Designing an antibody Fv against a cupin domain protein

The target, a cupin domain-containing protein from Ideonella sp.: MSQATPAVIRFDPAPAAAPEIDHPRPERREVGDPERRTWVLYDNAAEGLATGIWECDPGQWKIEFGPREHEYFIVLDGLCRVHDAAGRVESFGPGQAVFLPPNFKGSFEVVERMRKHFVIVER

The starting heavy chain (HC) and light chain (LC) variable domains: VH: EVQLVESGGGLVQPGGSLRLSCAASGFAWIITQLDWVRQAPGKGLEWVADVDPRRLKTIYNQRFKGRFTLSVDRSKNTLYLQMNSLRAEDTAVYYCARAHYDSSAFNYWGQGTLVTVSS VL: DIQMTQSPSSLSASVGDRVTITCKASQDIEKYLAWYQQKPGKAPKLLIYSASKLQTGVPSRFSGSGSGTDFTLTISSLQPEDFATYYCQQDYSRSLTFGQGTKVEIK

Numbering is sequential along each chain, with no antibody scheme applied. Binder residues are marked HC or LC, and unmarked residues belong to the target.

The site includes a nonpolar strand surface (Val40, Ala50, Phe118, Ile120), several acids (Glu20, Asp22, Glu69, Glu122) and a basic stretch around Arg25, Arg28 and Arg29. Initially, CDR-H1 covers the nonpolar surface, CDR-H2 faces Glu69, CDR-H3 reaches from Glu20 to Arg36, and the LC sits around Pro26.

Every structure and every effect on binding here comes from computation, not experiment. Each trial is compared with the parent sequence, the best design up to that point.

Q: In trial 1, do HC histidine 100 to phenylalanine and HC tyrosine 101 to leucine leave less affinity than the parent sequence has?

A: No, predicted affinity is far higher, and both changes are kept. In CDR-H3, HC His100 touches and hydrogen-bonds to Glu20, whereas HC Phe100 lies against Glu20, Asp22 and Thr38. HC Leu101 rests on Asp22, which the tyrosine only grazes. Broader packing may outweigh the lost hydrogen bond, though neither change can be credited alone.

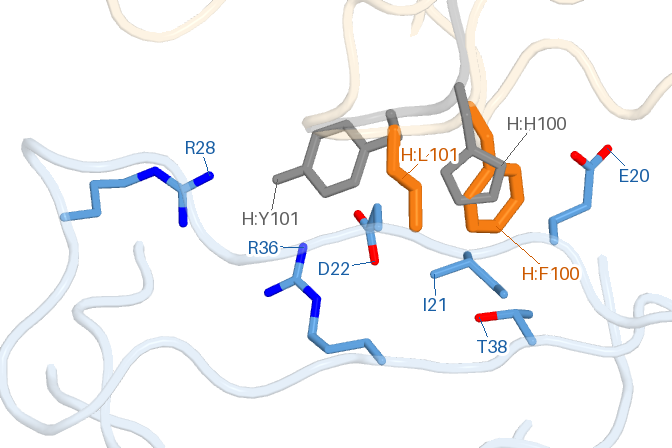
HC histidine 100 to phenylalanine and tyrosine 101 to leucine near Glu20, Asp22 and Thr38, with old side chains gray, new ones orange and target residues blue. Dashes in these pictures mark polar contacts in a single prediction; the description keeps to bonds found in a majority of the models.

Q: In trial 2, are HC tryptophan 29 to phenylalanine and HC isoleucine 30 to leucine likely to strengthen binding?

A: Yes, likely, and both enter the parent sequence. In CDR-H1, HC Trp29 by now only brushes Ala45, while HC Phe29 packs against it and makes a backbone hydrogen bond to Asp43. HC Leu30 keeps the contacts with Gly48 and Leu49 and trades Ala50 for Ala45, with HC Ile31 picking up Ala50. The loop stays hydrophobic, so the gain probably reflects shape.

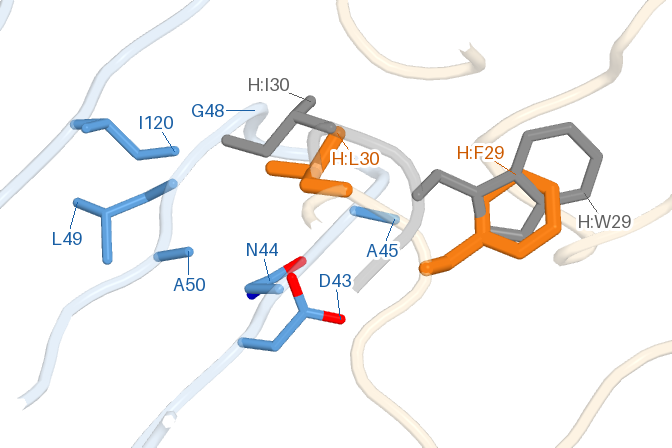
HC tryptophan 29 to phenylalanine and isoleucine 30 to leucine beside Asp43, Ala45, Gly48 and Leu49.

Q: For trial 3, what do HC arginine 98 to aspartate and HC leucine 101 to arginine do to target engagement?

A: They probably weaken it, so the parent sequence stays. HC Arg98 forms a salt bridge with Glu20, but the aspartate finds no lasting partner. HC Arg101 lies against Asp22 while bringing its positive charge close to Arg36. The lost attraction, the new repulsion or both could be responsible.

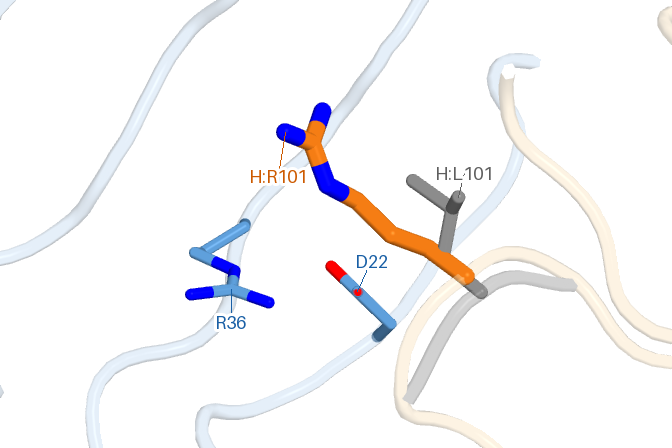
HC leucine 101 to arginine with Asp22 and Arg36.

Q: What is the verdict on trial 4, HC phenylalanine 27 to methionine with LC tyrosine 49 to phenylalanine?

A: Neutral in the prediction, and neither is kept. Both side chains at HC 27, in CDR-H1, merely skim Asp43. In the framework, LC Phe49 gains a contact with Ile21 that the tyrosine lacks, but HC Phe100 loses its own contact there, so the two may cancel.

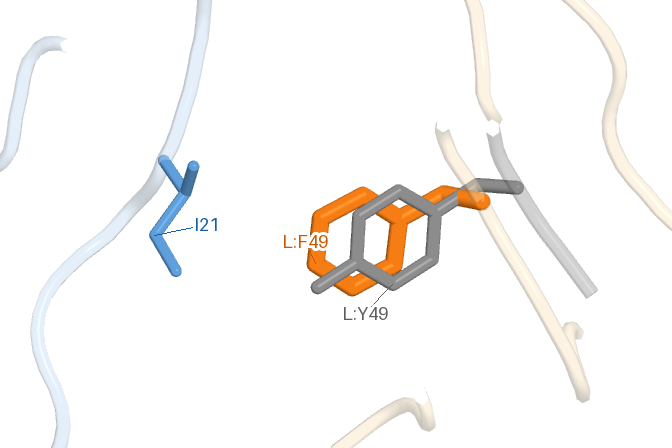
LC tyrosine 49 to phenylalanine next to Ile21.

Q: In trial 5, does the variant with HC arginine 55 to lysine and LC aspartate 91 to glycine retain less affinity?

A: No, it is predicted to retain about the same, and the parent sequence stands. HC Lys55 in CDR-H2 preserves the salt bridge to Glu69, suggesting that either positive side chain serves. LC 91 in CDR-L3 hydrogen-bonds to Arg25 through its backbone, which glycine can also do.

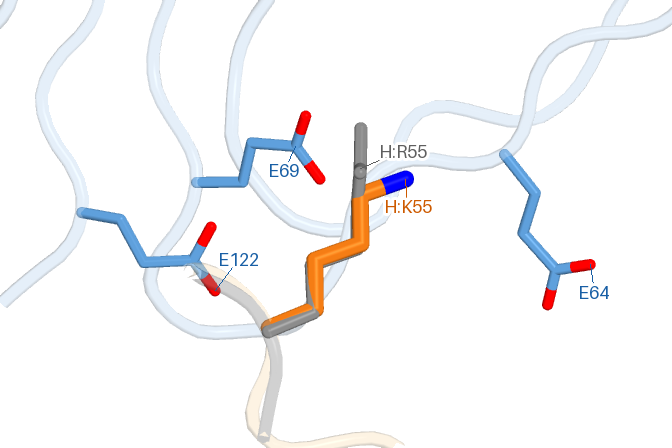
HC arginine 55 to lysine among Glu64, Glu69 and Glu122.

Q: In trial 6, are HC isoleucine 31 to aspartate and HC arginine 54 to tyrosine likely to strengthen binding?

A: No, they probably weaken it and are dropped. HC Ile31 covers Val40, Ala50 and Ile120, while the aspartate only grazes Thr38. In CDR-H2, HC Tyr54 gives up the salt bridge to Glu69 but gains packing and hydrogen bonds to the target backbone around Gly48 to Ala50. HC Leu30 shifts toward Phe118. These new contacts apparently cannot make up for losing both a hydrophobic side chain and a charge pair.

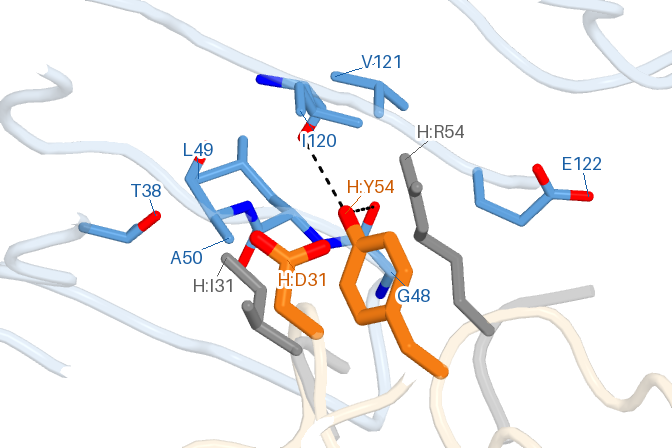
HC isoleucine 31 to aspartate and arginine 54 to tyrosine near Thr38, Gly48, Ala50 and Ile120.

Q: For trial 7, how do HC isoleucine 31 to leucine and HC leucine 101 to glycine affect engagement?

A: They probably strengthen it, and both are carried forward. HC Leu31 keeps Val40 and Ala50 and reaches Phe118 in place of Ile120. HC 101 scarcely touches Asp22 before or after, so its side chain seems dispensable. Next door, HC Phe100 moves from Ile21 onto Val40. Leucine may fit better, or glycine may let CDR-H3 settle; this pair cannot tell us which.

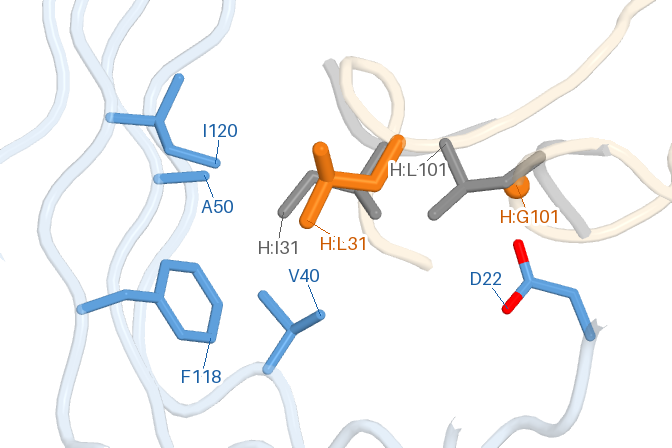
HC isoleucine 31 to leucine and leucine 101 to glycine with Asp22, Val40, Ala50 and Phe118.

Q: What is the verdict on trial 8, HC glutamine 33 to glycine with LC serine 95 to arginine?

A: Neutral by computation, so neither is adopted. These positions, in CDR-H1 and CDR-L3, have no persistent contact with the target before or after, which probably explains the tolerance.

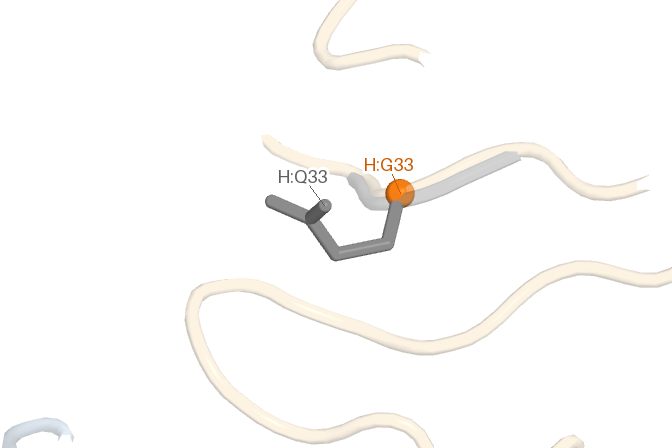
HC glutamine 33 to glycine, with no target residue near enough to draw.

Q: In trial 9, do HC leucine 31 to alanine and HC phenylalanine 100 to isoleucine leave less affinity?

A: Yes, far less is predicted, and the parent sequence stays. HC Ala31 loses Ala50 and Phe118 and hardly reaches Val40. HC Ile100 keeps Glu20 but loses Asp22, Thr38 and Val40. Both replacements are nonpolar, so the likely problem is that they cover too little of the strand surface.

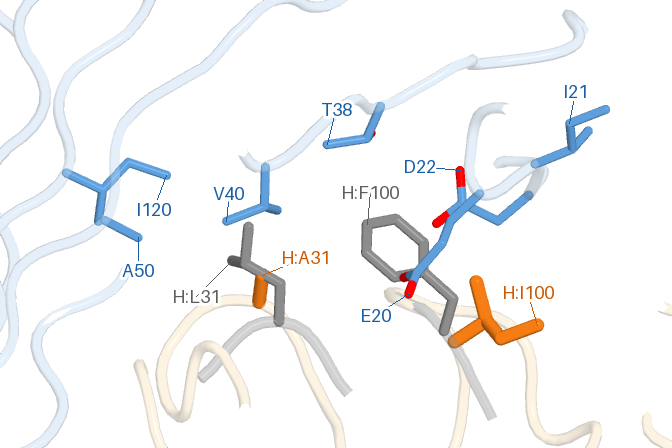
HC leucine 31 to alanine and phenylalanine 100 to isoleucine near Glu20, Asp22, Thr38, Val40 and Ala50.

Q: In trial 10, are HC leucine 31 to methionine and LC tyrosine 32 to isoleucine likely to strengthen binding?

A: No, they are probably neutral and are not kept. HC Met31 still covers Ala50 and Phe118, exchanging Val40 for Ile120. In CDR-L1, LC Ile32 stays against Pro26 but loses the tyrosine's hydrogen bonds to Arg29, Asp33 and the Pro24 backbone. Those bonds may contribute little, or a new salt bridge from LC Asp91 to Arg25 may compensate.

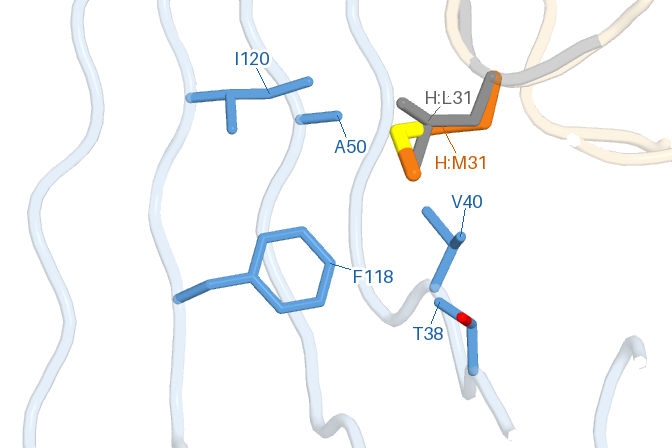
HC leucine 31 to methionine among Val40, Ala50, Phe118 and Ile120.

Q: For trial 11, what follows for engagement from HC glutamine 33 to leucine and LC leucine 96 to valine?

A: Probably no change, and the parent sequence stands. Neither original residue holds the target. HC Leu33 just brushes Arg25, and LC Val96 in CDR-L3 stays clear. Hydrogen bonds to Arg25 shift from the LC to CDR-H3, with no apparent net benefit.

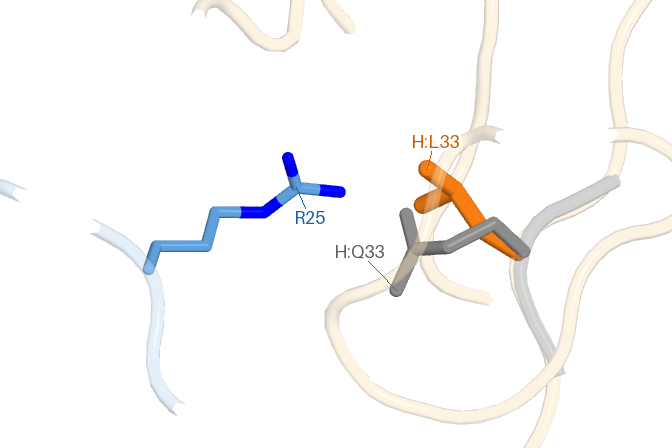
HC glutamine 33 to leucine near Arg25.

Q: What is the verdict on trial 12, HC glutamine 33 to leucine with HC proline 53 to valine?

A: Predicted to be neutral, so both are set aside. Neither HC 33 nor HC 53, in CDR-H2, engages the target in either form. HC Phe100 loses its Asp22 contact at no evident cost.

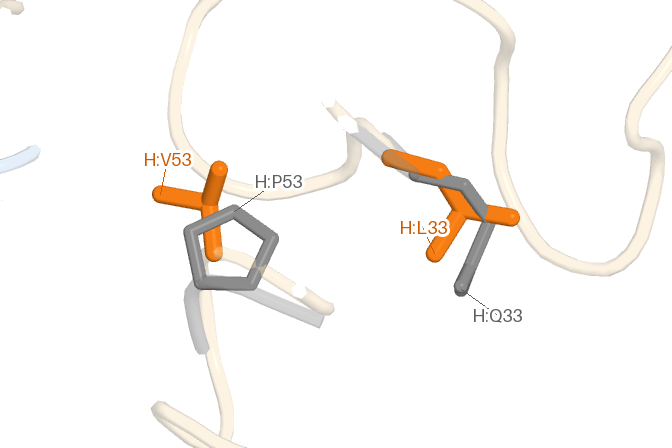
HC glutamine 33 to leucine and proline 53 to valine, with no target residue within drawing range.

Q: In trial 13, does the variant with HC phenylalanine 29 to serine and HC aspartate 102 to threonine retain less affinity?

A: Yes, it is expected to retain less and is dropped. HC Ser29 adds a hydrogen bond to Asp43 but gives up packing against Ala45. In CDR-H3, HC Thr102 escapes the like charge of Asp22 and hydrogen-bonds to Arg36 and the His23 backbone, but loses the salt bridges to Arg28 and Arg36. The new hydrogen bonds seem a poor exchange for that packing and charge pairing.

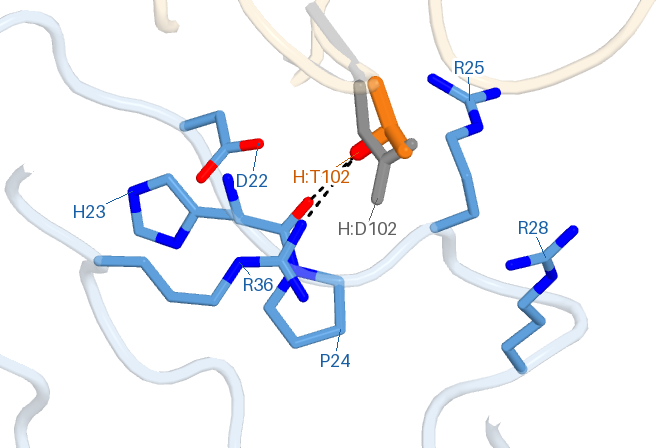
HC aspartate 102 to threonine with Asp22, His23, Arg25, Arg28 and Arg36.

Q: In trial 14, are HC glutamine 33 to leucine and HC glycine 101 to threonine likely to strengthen binding?

A: No, they probably weaken it, and the parent sequence stays. HC Leu33 makes no steady contact and appears in two neutral trials, so suspicion falls on HC Thr101. It presses against Asp22, which glycine hardly touches. The contacts do not explain the loss, though the loop may prefer glycine's backbone freedom.

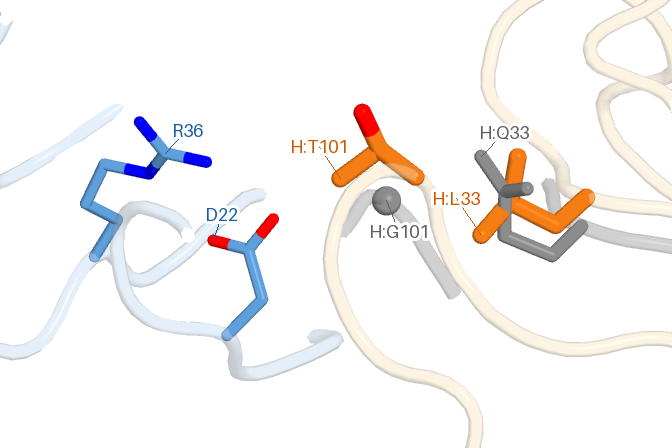
HC glutamine 33 to leucine and glycine 101 to threonine, with Asp22 and Arg36.

Q: For trial 15, how do HC leucine 31 to phenylalanine and HC serine 103 to tyrosine affect engagement?

A: They probably weaken it, and neither is kept. HC Phe31 adds Thr38 and Ile120 to the leucine's contacts. In CDR-H3, HC Tyr103 spreads over Ile21, Asp22 and His23, where serine only skims Asp22. However, HC Phe100 leaves Val40, and LC Tyr32 loses its hydrogen bond to Asp33. The added bulk may displace neighbours that already fit.

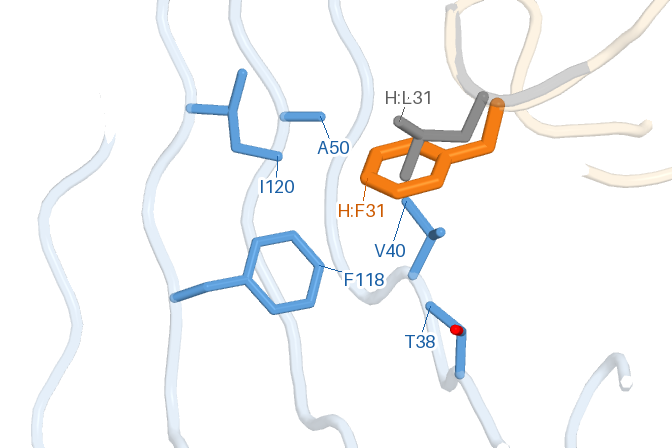
HC leucine 31 to phenylalanine among Thr38, Val40, Ala50, Phe118 and Ile120.

Q: What is the verdict on trial 16, HC leucine 56 to glycine with LC serine 95 to valine?

A: Neutral in the model, leaving the parent sequence in place. HC 56 in CDR-H2 and LC 95 lack stable target contacts with either side chain, so there is probably little to gain or lose.

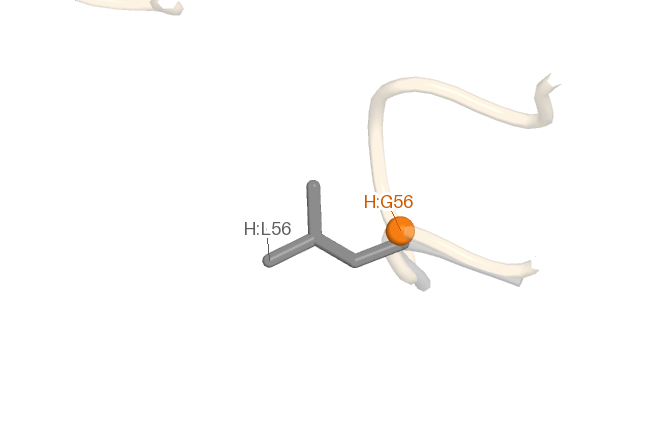
HC leucine 56 to glycine, with no target residue close enough to show.

The best design overall comes from trial 7: VH: EVQLVESGGGLVQPGGSLRLSCAASGFAFLLTQLDWVRQAPGKGLEWVADVDPRRLKTIYNQRFKGRFTLSVDRSKNTLYLQMNSLRAEDTAVYYCARAFGDSSAFNYWGQGTLVTVSS VL: DIQMTQSPSSLSASVGDRVTITCKASQDIEKYLAWYQQKPGKAPKLLIYSASKLQTGVPSRFSGSGSGTDFTLTISSLQPEDFATYYCQQDYSRSLTFGQGTKVEIK

It carries HC Phe29, Leu30, Leu31, Phe100 and Gly101. Its predicted binding is far better than the starting design's, and the interface is modelled with confidence.

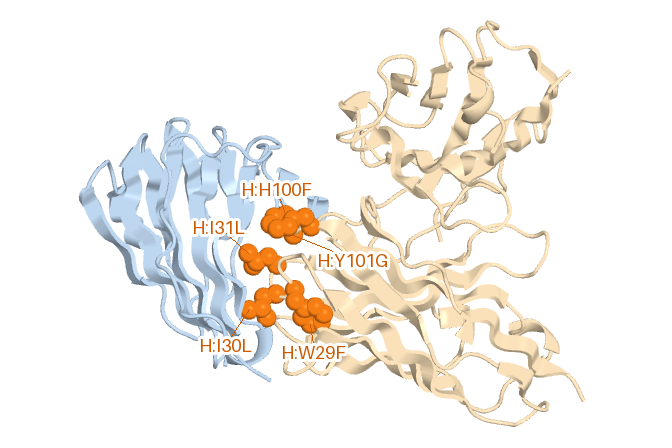
The final complex, with the target pale blue, the binder pale orange and side chains that differ from the start as orange spheres.

So what does this target want? Because the changes come in pairs, single-position preferences are inferences. The predictions favor a hydrophobic CDR-H1, with HC Phe29 and Leu30 around Ala45 and a medium-sized side chain at HC 31 over Val40, Ala50 and Phe118, preferably leucine, with methionine tolerated. They also favor an aromatic ring at HC 100, spanning Glu20 to Val40, with glycine beside it at HC 101.

Around this core, they favor matched charges: HC Arg98 for Glu20, HC Arg54 and a positive residue at HC 55 for Glu69, and HC Asp102 for Arg28 and Arg36. The LC rests on Pro26 and bonds to Arg25 through its backbone, and it tolerates the changes tried, as do HC 33, 53 and 56.

The predictions disfavor shrinking HC 31 and 100 together, putting a charge at HC 31, adding rings at both HC 31 and 103, placing arginine or threonine at HC 101, and giving up salt bridges, even in exchange for extra hydrogen bonds.